The target is a non-specific serine/threonine protein kinase from Protostomia, possibly just one domain of it.

Target sequence: MANLANIHAKETVISDDYKITDKVLGLGINGKVLECYHRKTWEKYALKVLRDEPKSRREVDLHLRANGCKNIVKIIDVYYHPFPKVPSILVVMEW

Starting nanobody, numbered sequentially along the chain: QVQLQESGGGLVQPGGSLRLSCAASGSDELPLYMGWYRQVPGKERELVATIFLGVLPAFADSARGRFTISRGNAKNTVYLQMNNLKPEDTAVYYCWSYEGGGGRTETWGQGTQVTVSS

Backbone model:
């Protein structure tokens, strides 16, 4: 369970809140980063897509604990996507 | 409404390769899933490969290691690259998509025949 004082994993569908484009921003060891926009504000964000597995949960937990740090990219939202076969953690981050 | 059109099927010898294409139209947003199912007459459709948000692939055991799934650059196209084909890969291959949001709609293509035979 990702437990932080300010941010809880949402179980709603991310596409209700964000328009996700097919522009890939980067390829990392732990996941891929896509461009997205919040549907109400149209602000641009980065979306990190991770497989739901122990190392991904640890990565997200550690990042969330550091979310107040000045030199760390801020996590805005976290979504858990429970669809079968490819359970995923979706991390929306400031650009 | 998303509509899907497959292409790339055909006859190939065992050990050969084929690349299937699926063009999606009717939406300007990235679907949550796109992928491929296949069906042998008399059996149910089975998942072959899927790709989540165009970036996270998953494969059925029968396809792992031989097939890859990818999306086209800046296009509404998904590809299934099939290598080292075997006679048991003979089937009708269907493109499939799943849209999230309020619709939560599955869409299927018309299917393209793949035949692996000497």
């Amino acid at each position: 369970m990702a437990n932080l004082a300010n941010i809880h994993a949402k179980e709603t569908v991310i596409s209700d809140d964000y328009k996700i484009t097919d522009k890939v921003l980067g390829l990392g060891i732990n996941g891929k980063v896509l461009e997205c926009y919040h549907r109400k504000t149209w602000e641009k964000y980065a979306l990190k897509v991770l497989r739901d597995e122990p190392k991904s949960r640890r990565e997200v937990d550690l990042h969330l604990r550091a979310n107040g740090c000045k030199n760390i990219v801020k996590i805005i939202d976290v979504y858990y996507h429970p669809f079968p076969k490819v359970p995923s953690i979706l991390v929306v981050m400031e650009w | 409404q998303v509509q899907l059109q497959e292409s790339g099927g055909g006859l190939v010898q065992p050990g050969g390769s084929l690349r299937l294409s699926c063009a999606a139209s009717g939406s300007d947003e990235l679907p949550l899933y796109m992928g491929w199912y296949r069906q042998v007459p008399g059996k149910e459709r089975e998942l072959v490969a899927t790709i989540f948000l165009g970036v996270l692939p998953a494969f059925a055991d029968s396809a792992r290691g031989r097939f890859t799934i990818s999306r086209g650059n800046a296009k509404n196209t998904v590809y299934l690259q099939m290598n080292n084909l075997k006679p048991e890969d003979t089937a009708v291959y269907y493109c499939w998509s799943y849209e999230g949001g309020g619709g939560r709609t599955e869409t299927w293509g018309q299917g393209t025949q793949v035949t692996v035979s000497s």

All structures and binding effects here are predicted by a model, and none has been measured in an experiment.

## T50A

What happens when T50A trims a threonine in the binder's CDR2 loop? Predicted binding stays about the same. T50 only grazes target V86, and alanine has no steady contact, so there seems to be little to lose in this pose. The starting design stays in place.

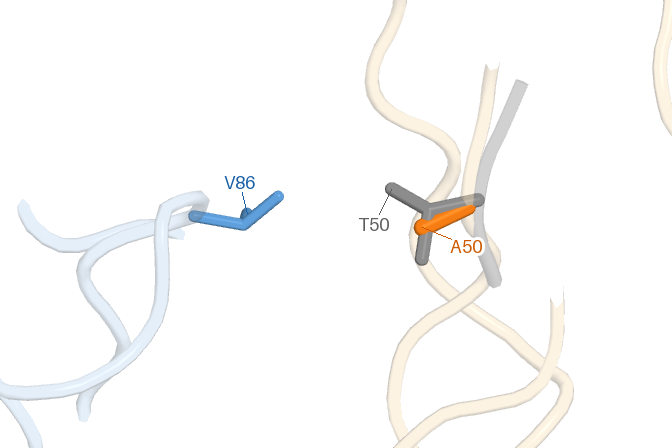
T50A beside target V86, with the old side chain in gray, the new one in orange and the target in blue. Throughout, dashed lines are the polar contacts of just the one model drawn; only those that persist from model to model count as bonds in the text.

## L56V

Does side-chain length matter for L56V, also in CDR2? Computed binding hardly moves, and the swap is dropped. Leucine rests against target V49, R51 and V86, while valine, in a shifted pose, meets target K32 and V49. The contacts gained may offset those lost.

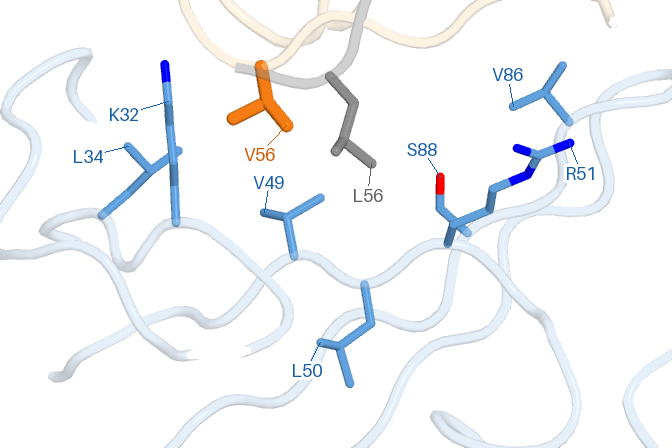
L56V among target K32, V49, R51 and V86.

## G54Q

What if G54Q gives a CDR2 glycine a polar side chain? This mutant is predicted to bind more tightly and becomes the best design so far. Glycine has no steady contact, whereas glutamine hydrogen-bonds to the backbone of target D22. That bond plausibly helps, though the pose also shifts: binder G102 gains a backbone hydrogen bond with target E11, and binder G101 loses one to target S15.

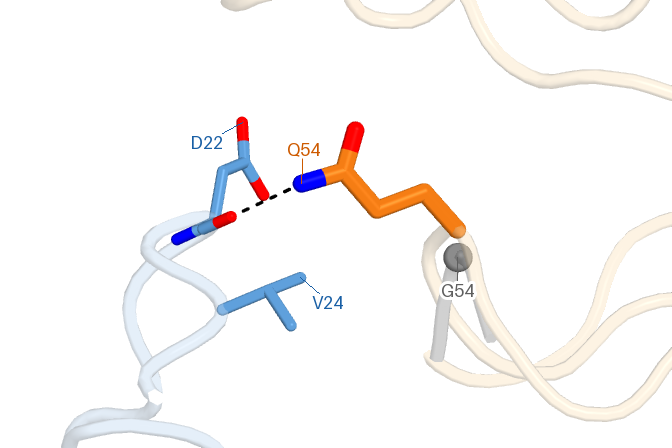
G54Q near target D22 and V24.

## F52W

How does the larger ring of F52W fare in CDR2? Predicted binding is weaker, so F52 stays. Phenylalanine lies against V49 and L90, hydrophobic residues on the target's strands. With tryptophan, the model cannot place the binder reliably. The ring may be too bulky, but there are no dependable contacts to confirm that.

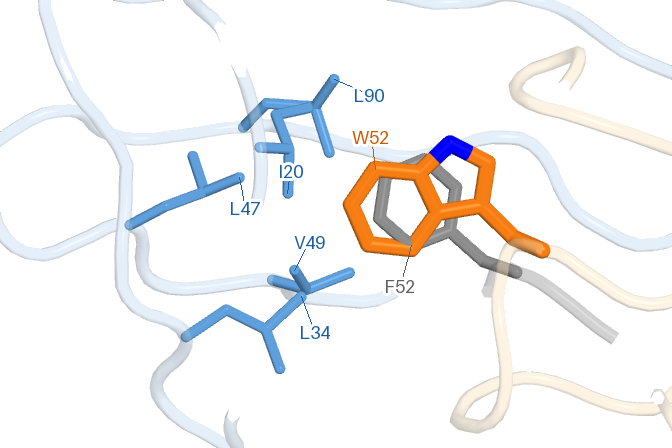
F52W with target I20, L34, L47, V49 and L90.

## E99G

What comes of removing a CDR3 charge with E99G? Computed binding is essentially unchanged, and the swap is not kept. Glutamate only brushes target V13 and S15, and glycine still brushes V13, suggesting that the acidic side chain contributes little.

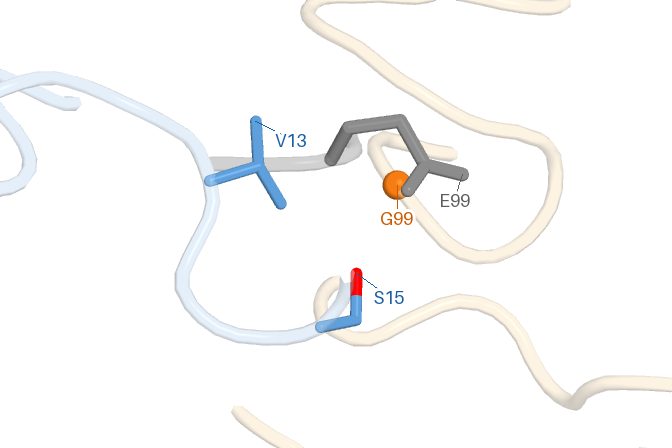
E99G next to target V13 and S15.

## L56P

How does CDR2 respond to the proline of L56P? The mutant is less likely to bind, by the model, and is set aside. Leucine's packing against target V49 and R51 disappears, the pose moves, and binder V55 loses its contact with target K32. Since valine keeps a contact with V49 and is tolerated, the cost probably comes from lost packing, proline's constrained backbone, or both.

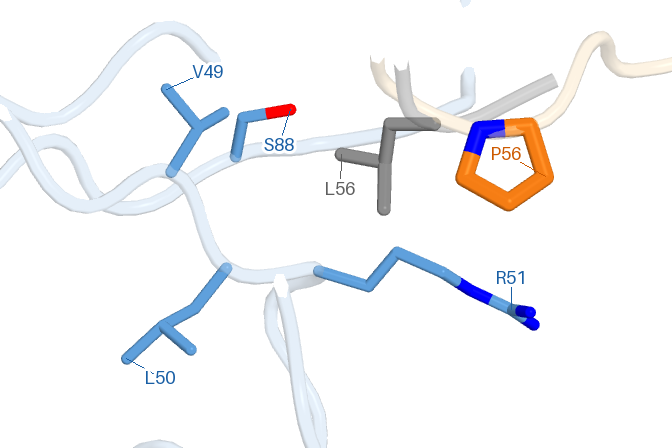
L56P alongside target V49, L50, R51 and S88.

## Y98A

What does Y98A do by removing a CDR3 ring? It leaves predicted binding about level, so Y98 remains. Alanine still touches target F83, as tyrosine does, and binder Y33 now reaches F83 too. This target residue apparently does not need a ring at binder position 98.

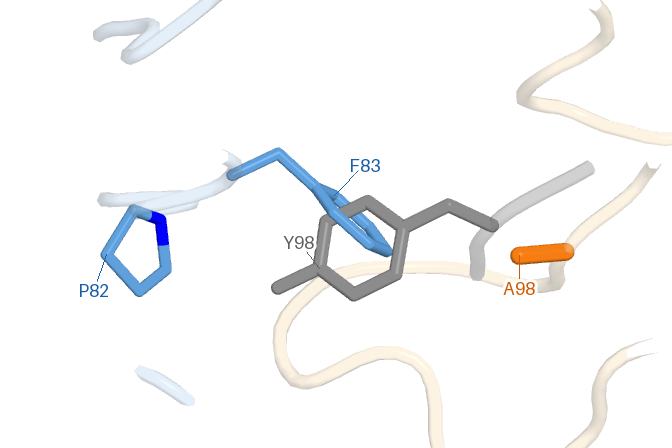
Y98A by target P82 and F83.

## Q54Y

What if Q54Y trades the new CDR2 amide for an aromatic ring? Computed binding goes down, and glutamine is retained. Tyrosine gives up the hydrogen bond to the backbone of target D22 and finds no steady partner. In the altered pose, binder Y33 also parts from target H81. A flexible polar group seems to suit this spot better than bulk alone.

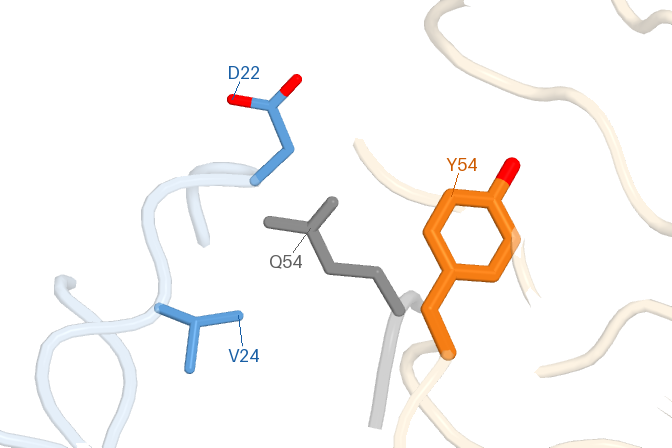
Q54Y near target D22 and V24.

## Y33S

How much does Y33S, in CDR1, change things? The mutant is predicted to bind about as well and is not carried forward. Tyrosine hydrogen-bonds to target H81 and S88 and leans on H81 and V86, while serine contacts target P84 instead. The pose adjusts so that binder F52 meets H81 and S88, which may compensate.

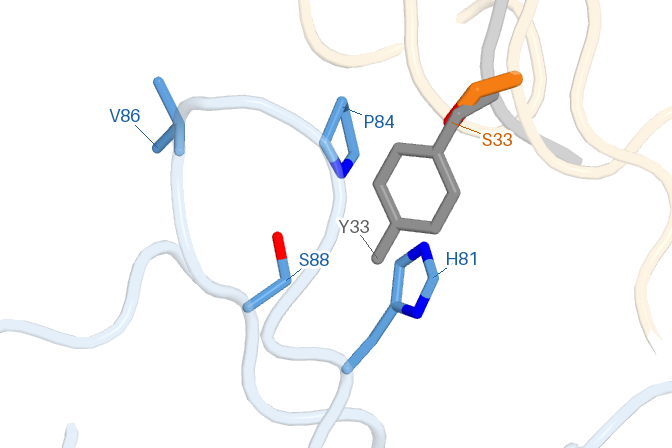
Y33S with target H81, P84, V86 and S88.

## L53I

Does it matter where a CDR2 side chain branches, as in L53I? Predicted binding is much the same, and leucine stays. Isoleucine preserves the contact with target I20 and adds target L34. Either medium-sized hydrophobic residue appears to fit this patch.

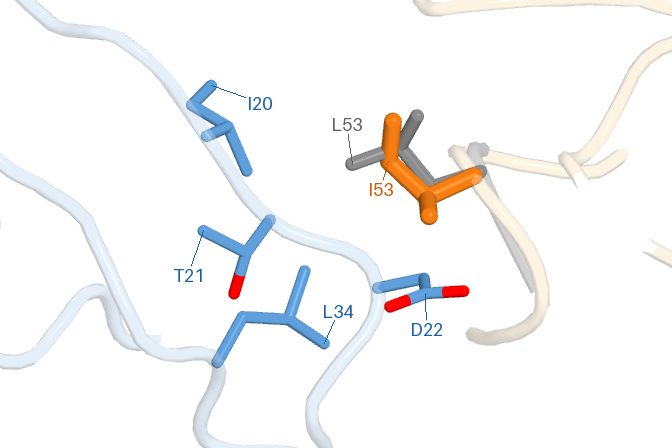
L53I beside target I20, T21, D22 and L34.

## P57D

What follows when P57D puts an acid in CDR2? Computed binding holds steady despite a change of pose, and the swap is left behind. Both residues hydrogen-bond to target R51 through their own backbone, which may explain why the side chain matters little. Aspartate forms no salt bridge with that arginine.

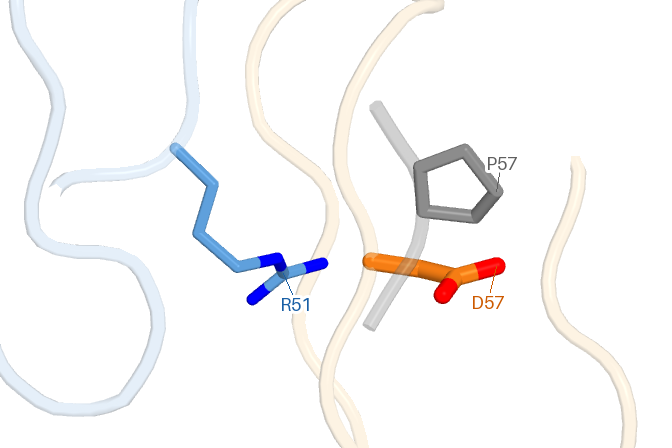
P57D next to target R51.

## T50F

How does an aromatic ring do in CDR2 with T50F? By the model, the mutant is about as likely to bind, so T50 remains. Phenylalanine presses against target K85 and V86, where threonine only skims V86. The pose shifts, giving binder D28 a salt bridge with target K19 but taking binder W96 and Y98 off target F83. The changes seem to cancel.

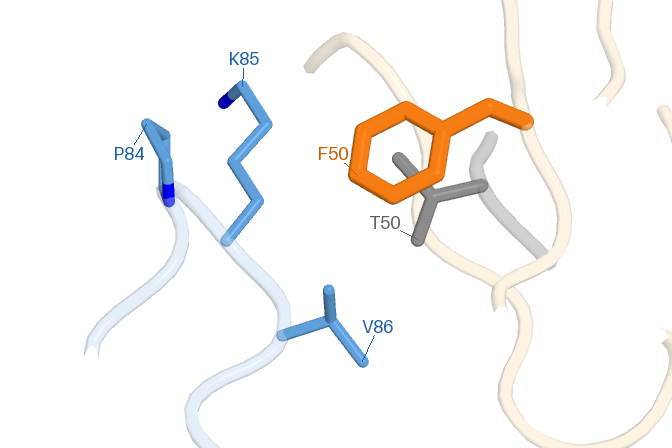
T50F with target P84, K85 and V86.

## A58G

What is the effect of deleting one CDR2 methyl group with A58G? Predicted binding is stronger, making G54Q/A58G the best design so far. Local contacts explain little: alanine brushes target R51 and V86, and glycine brushes K85 and V86.

Glycine's flexibility may instead let the binder settle differently. In the new pose, binder L30 meets target D22, and binder Y33 and T50 both reach target F83. Meanwhile, Y33 leaves target H81 and binder Y98 leaves F83.

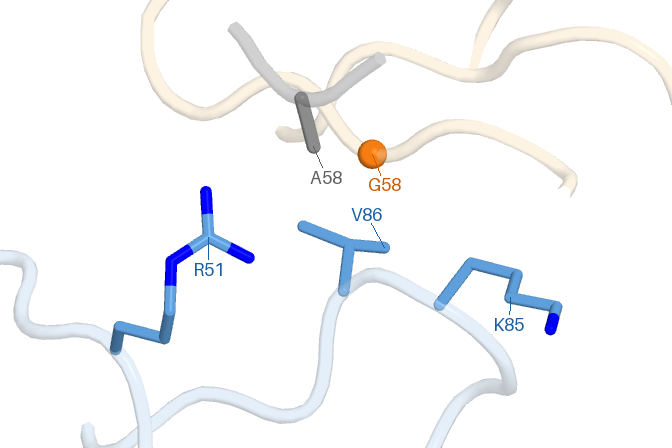
A58G near target R51, K85 and V86.

## T50S

And if T50S deletes a methyl group elsewhere in CDR2? This mutant is predicted to bind more weakly, so threonine is kept. T50 now sits against target F83 and V86. Serine manages only a glancing touch on V86, and binder Y33 loses its own V86 contact.

Alanine is tolerated in the starting design, where T50 hardly reaches the target. The position probably matters more in the pose that comes with A58G.

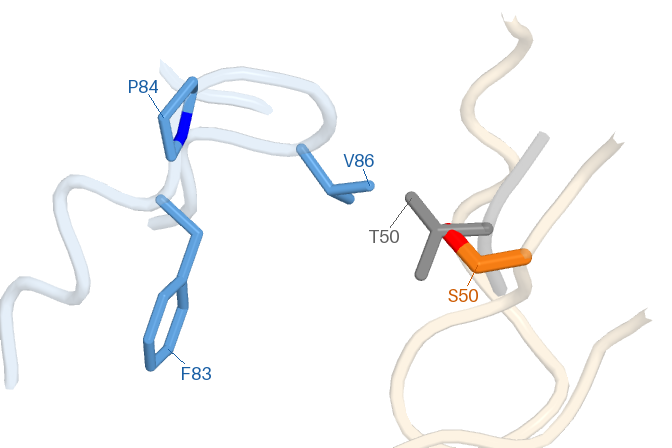
T50S beside target F83, P84 and V86.

## F52L

What happens when F52L replaces the CDR2 ring with a branched chain? Computed binding goes up, and the swap joins the best design so far. Phenylalanine contacts target V49, H81, V86, S88 and L90, of which leucine keeps only V49. However, binder L32 now reaches target H81, and binder V55 reaches target L34. Together with the tryptophan result, this suggests that less bulk here lets other residues fit better.

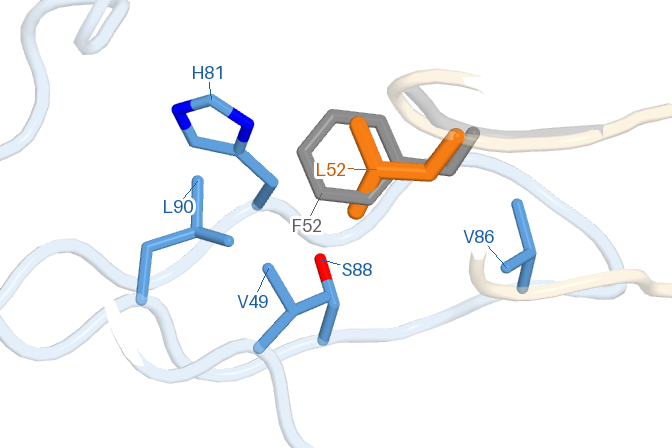
F52L among target V49, H81, V86, S88 and L90.

## L53W

How does the neighboring CDR2 position take the tryptophan of L53W? Predicted binding is weaker, and the swap is discarded. Leucine touches target I20 and L34, while tryptophan also spreads over target I14, L47, V49 and L90. These added contacts do not explain the drop. Since isoleucine is tolerated, crowding by the large ring is one possibility.

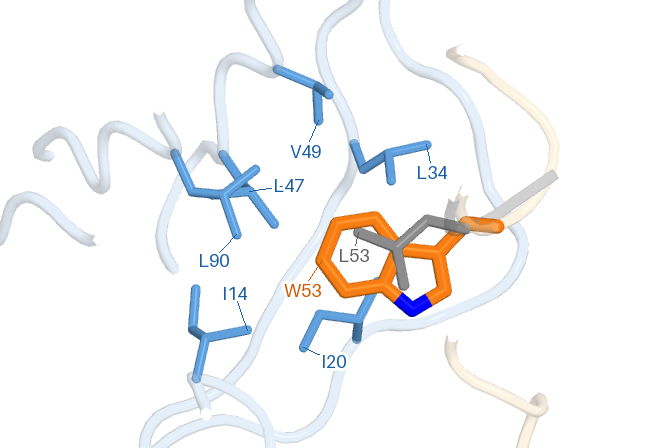
L53W with target I14, I20, L34, L47, V49 and L90.

## The resulting design

The best design overall is F52L/G54Q/A58G, with all three swaps in CDR2. It is predicted to bind far more tightly than the start, and the model is confident about its interface.

Final sequence: QVQLQESGGGLVQPGGSLRLSCAASGSDELPLYMGWYRQVPGKERELVATILLQVLPGFADSARGRFTISRGNAKNTVYLQMNNLKPEDTAVYYCWSYEGGGGRTETWGQGTQVTVSS

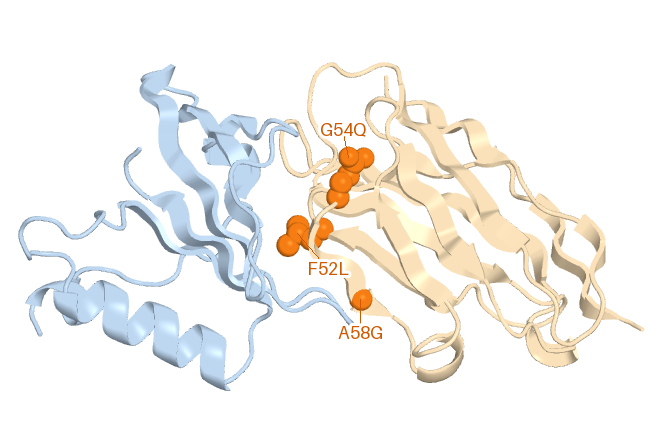
The final complex, with the target in pale blue, the binder in pale orange and the swaps F52L/G54Q/A58G as orange spheres.

## What this target wants from a binder

The predictions favor a CDR2 that lays moderately sized hydrophobic side chains across the target's strands. Binder L52, L53, V55 and L56 together cover target I20, L34 and V49, while the backbone at binder position 57 hydrogen-bonds to target R51. Glutamine is preferred at binder position 54, although its bond to target D22 is not evident in the final complex. Glycine is favored at 58, and in that setting threonine does better than serine at 50, joining binder Y33 against target F83 and V86.

Around this core, the modelled interface pairs opposite charges: binder E29, D61, R71 and R104 meet target R39, K85, D22 and D16, respectively. No mutant tests how much those pairs matter.

The predictions argue against tryptophan at binder positions 52 and 53, tyrosine in place of Q54, and proline at 56. Against this target's strands, they favor a medium-sized side chain such as leucine, even where a larger ring touches more of the surface.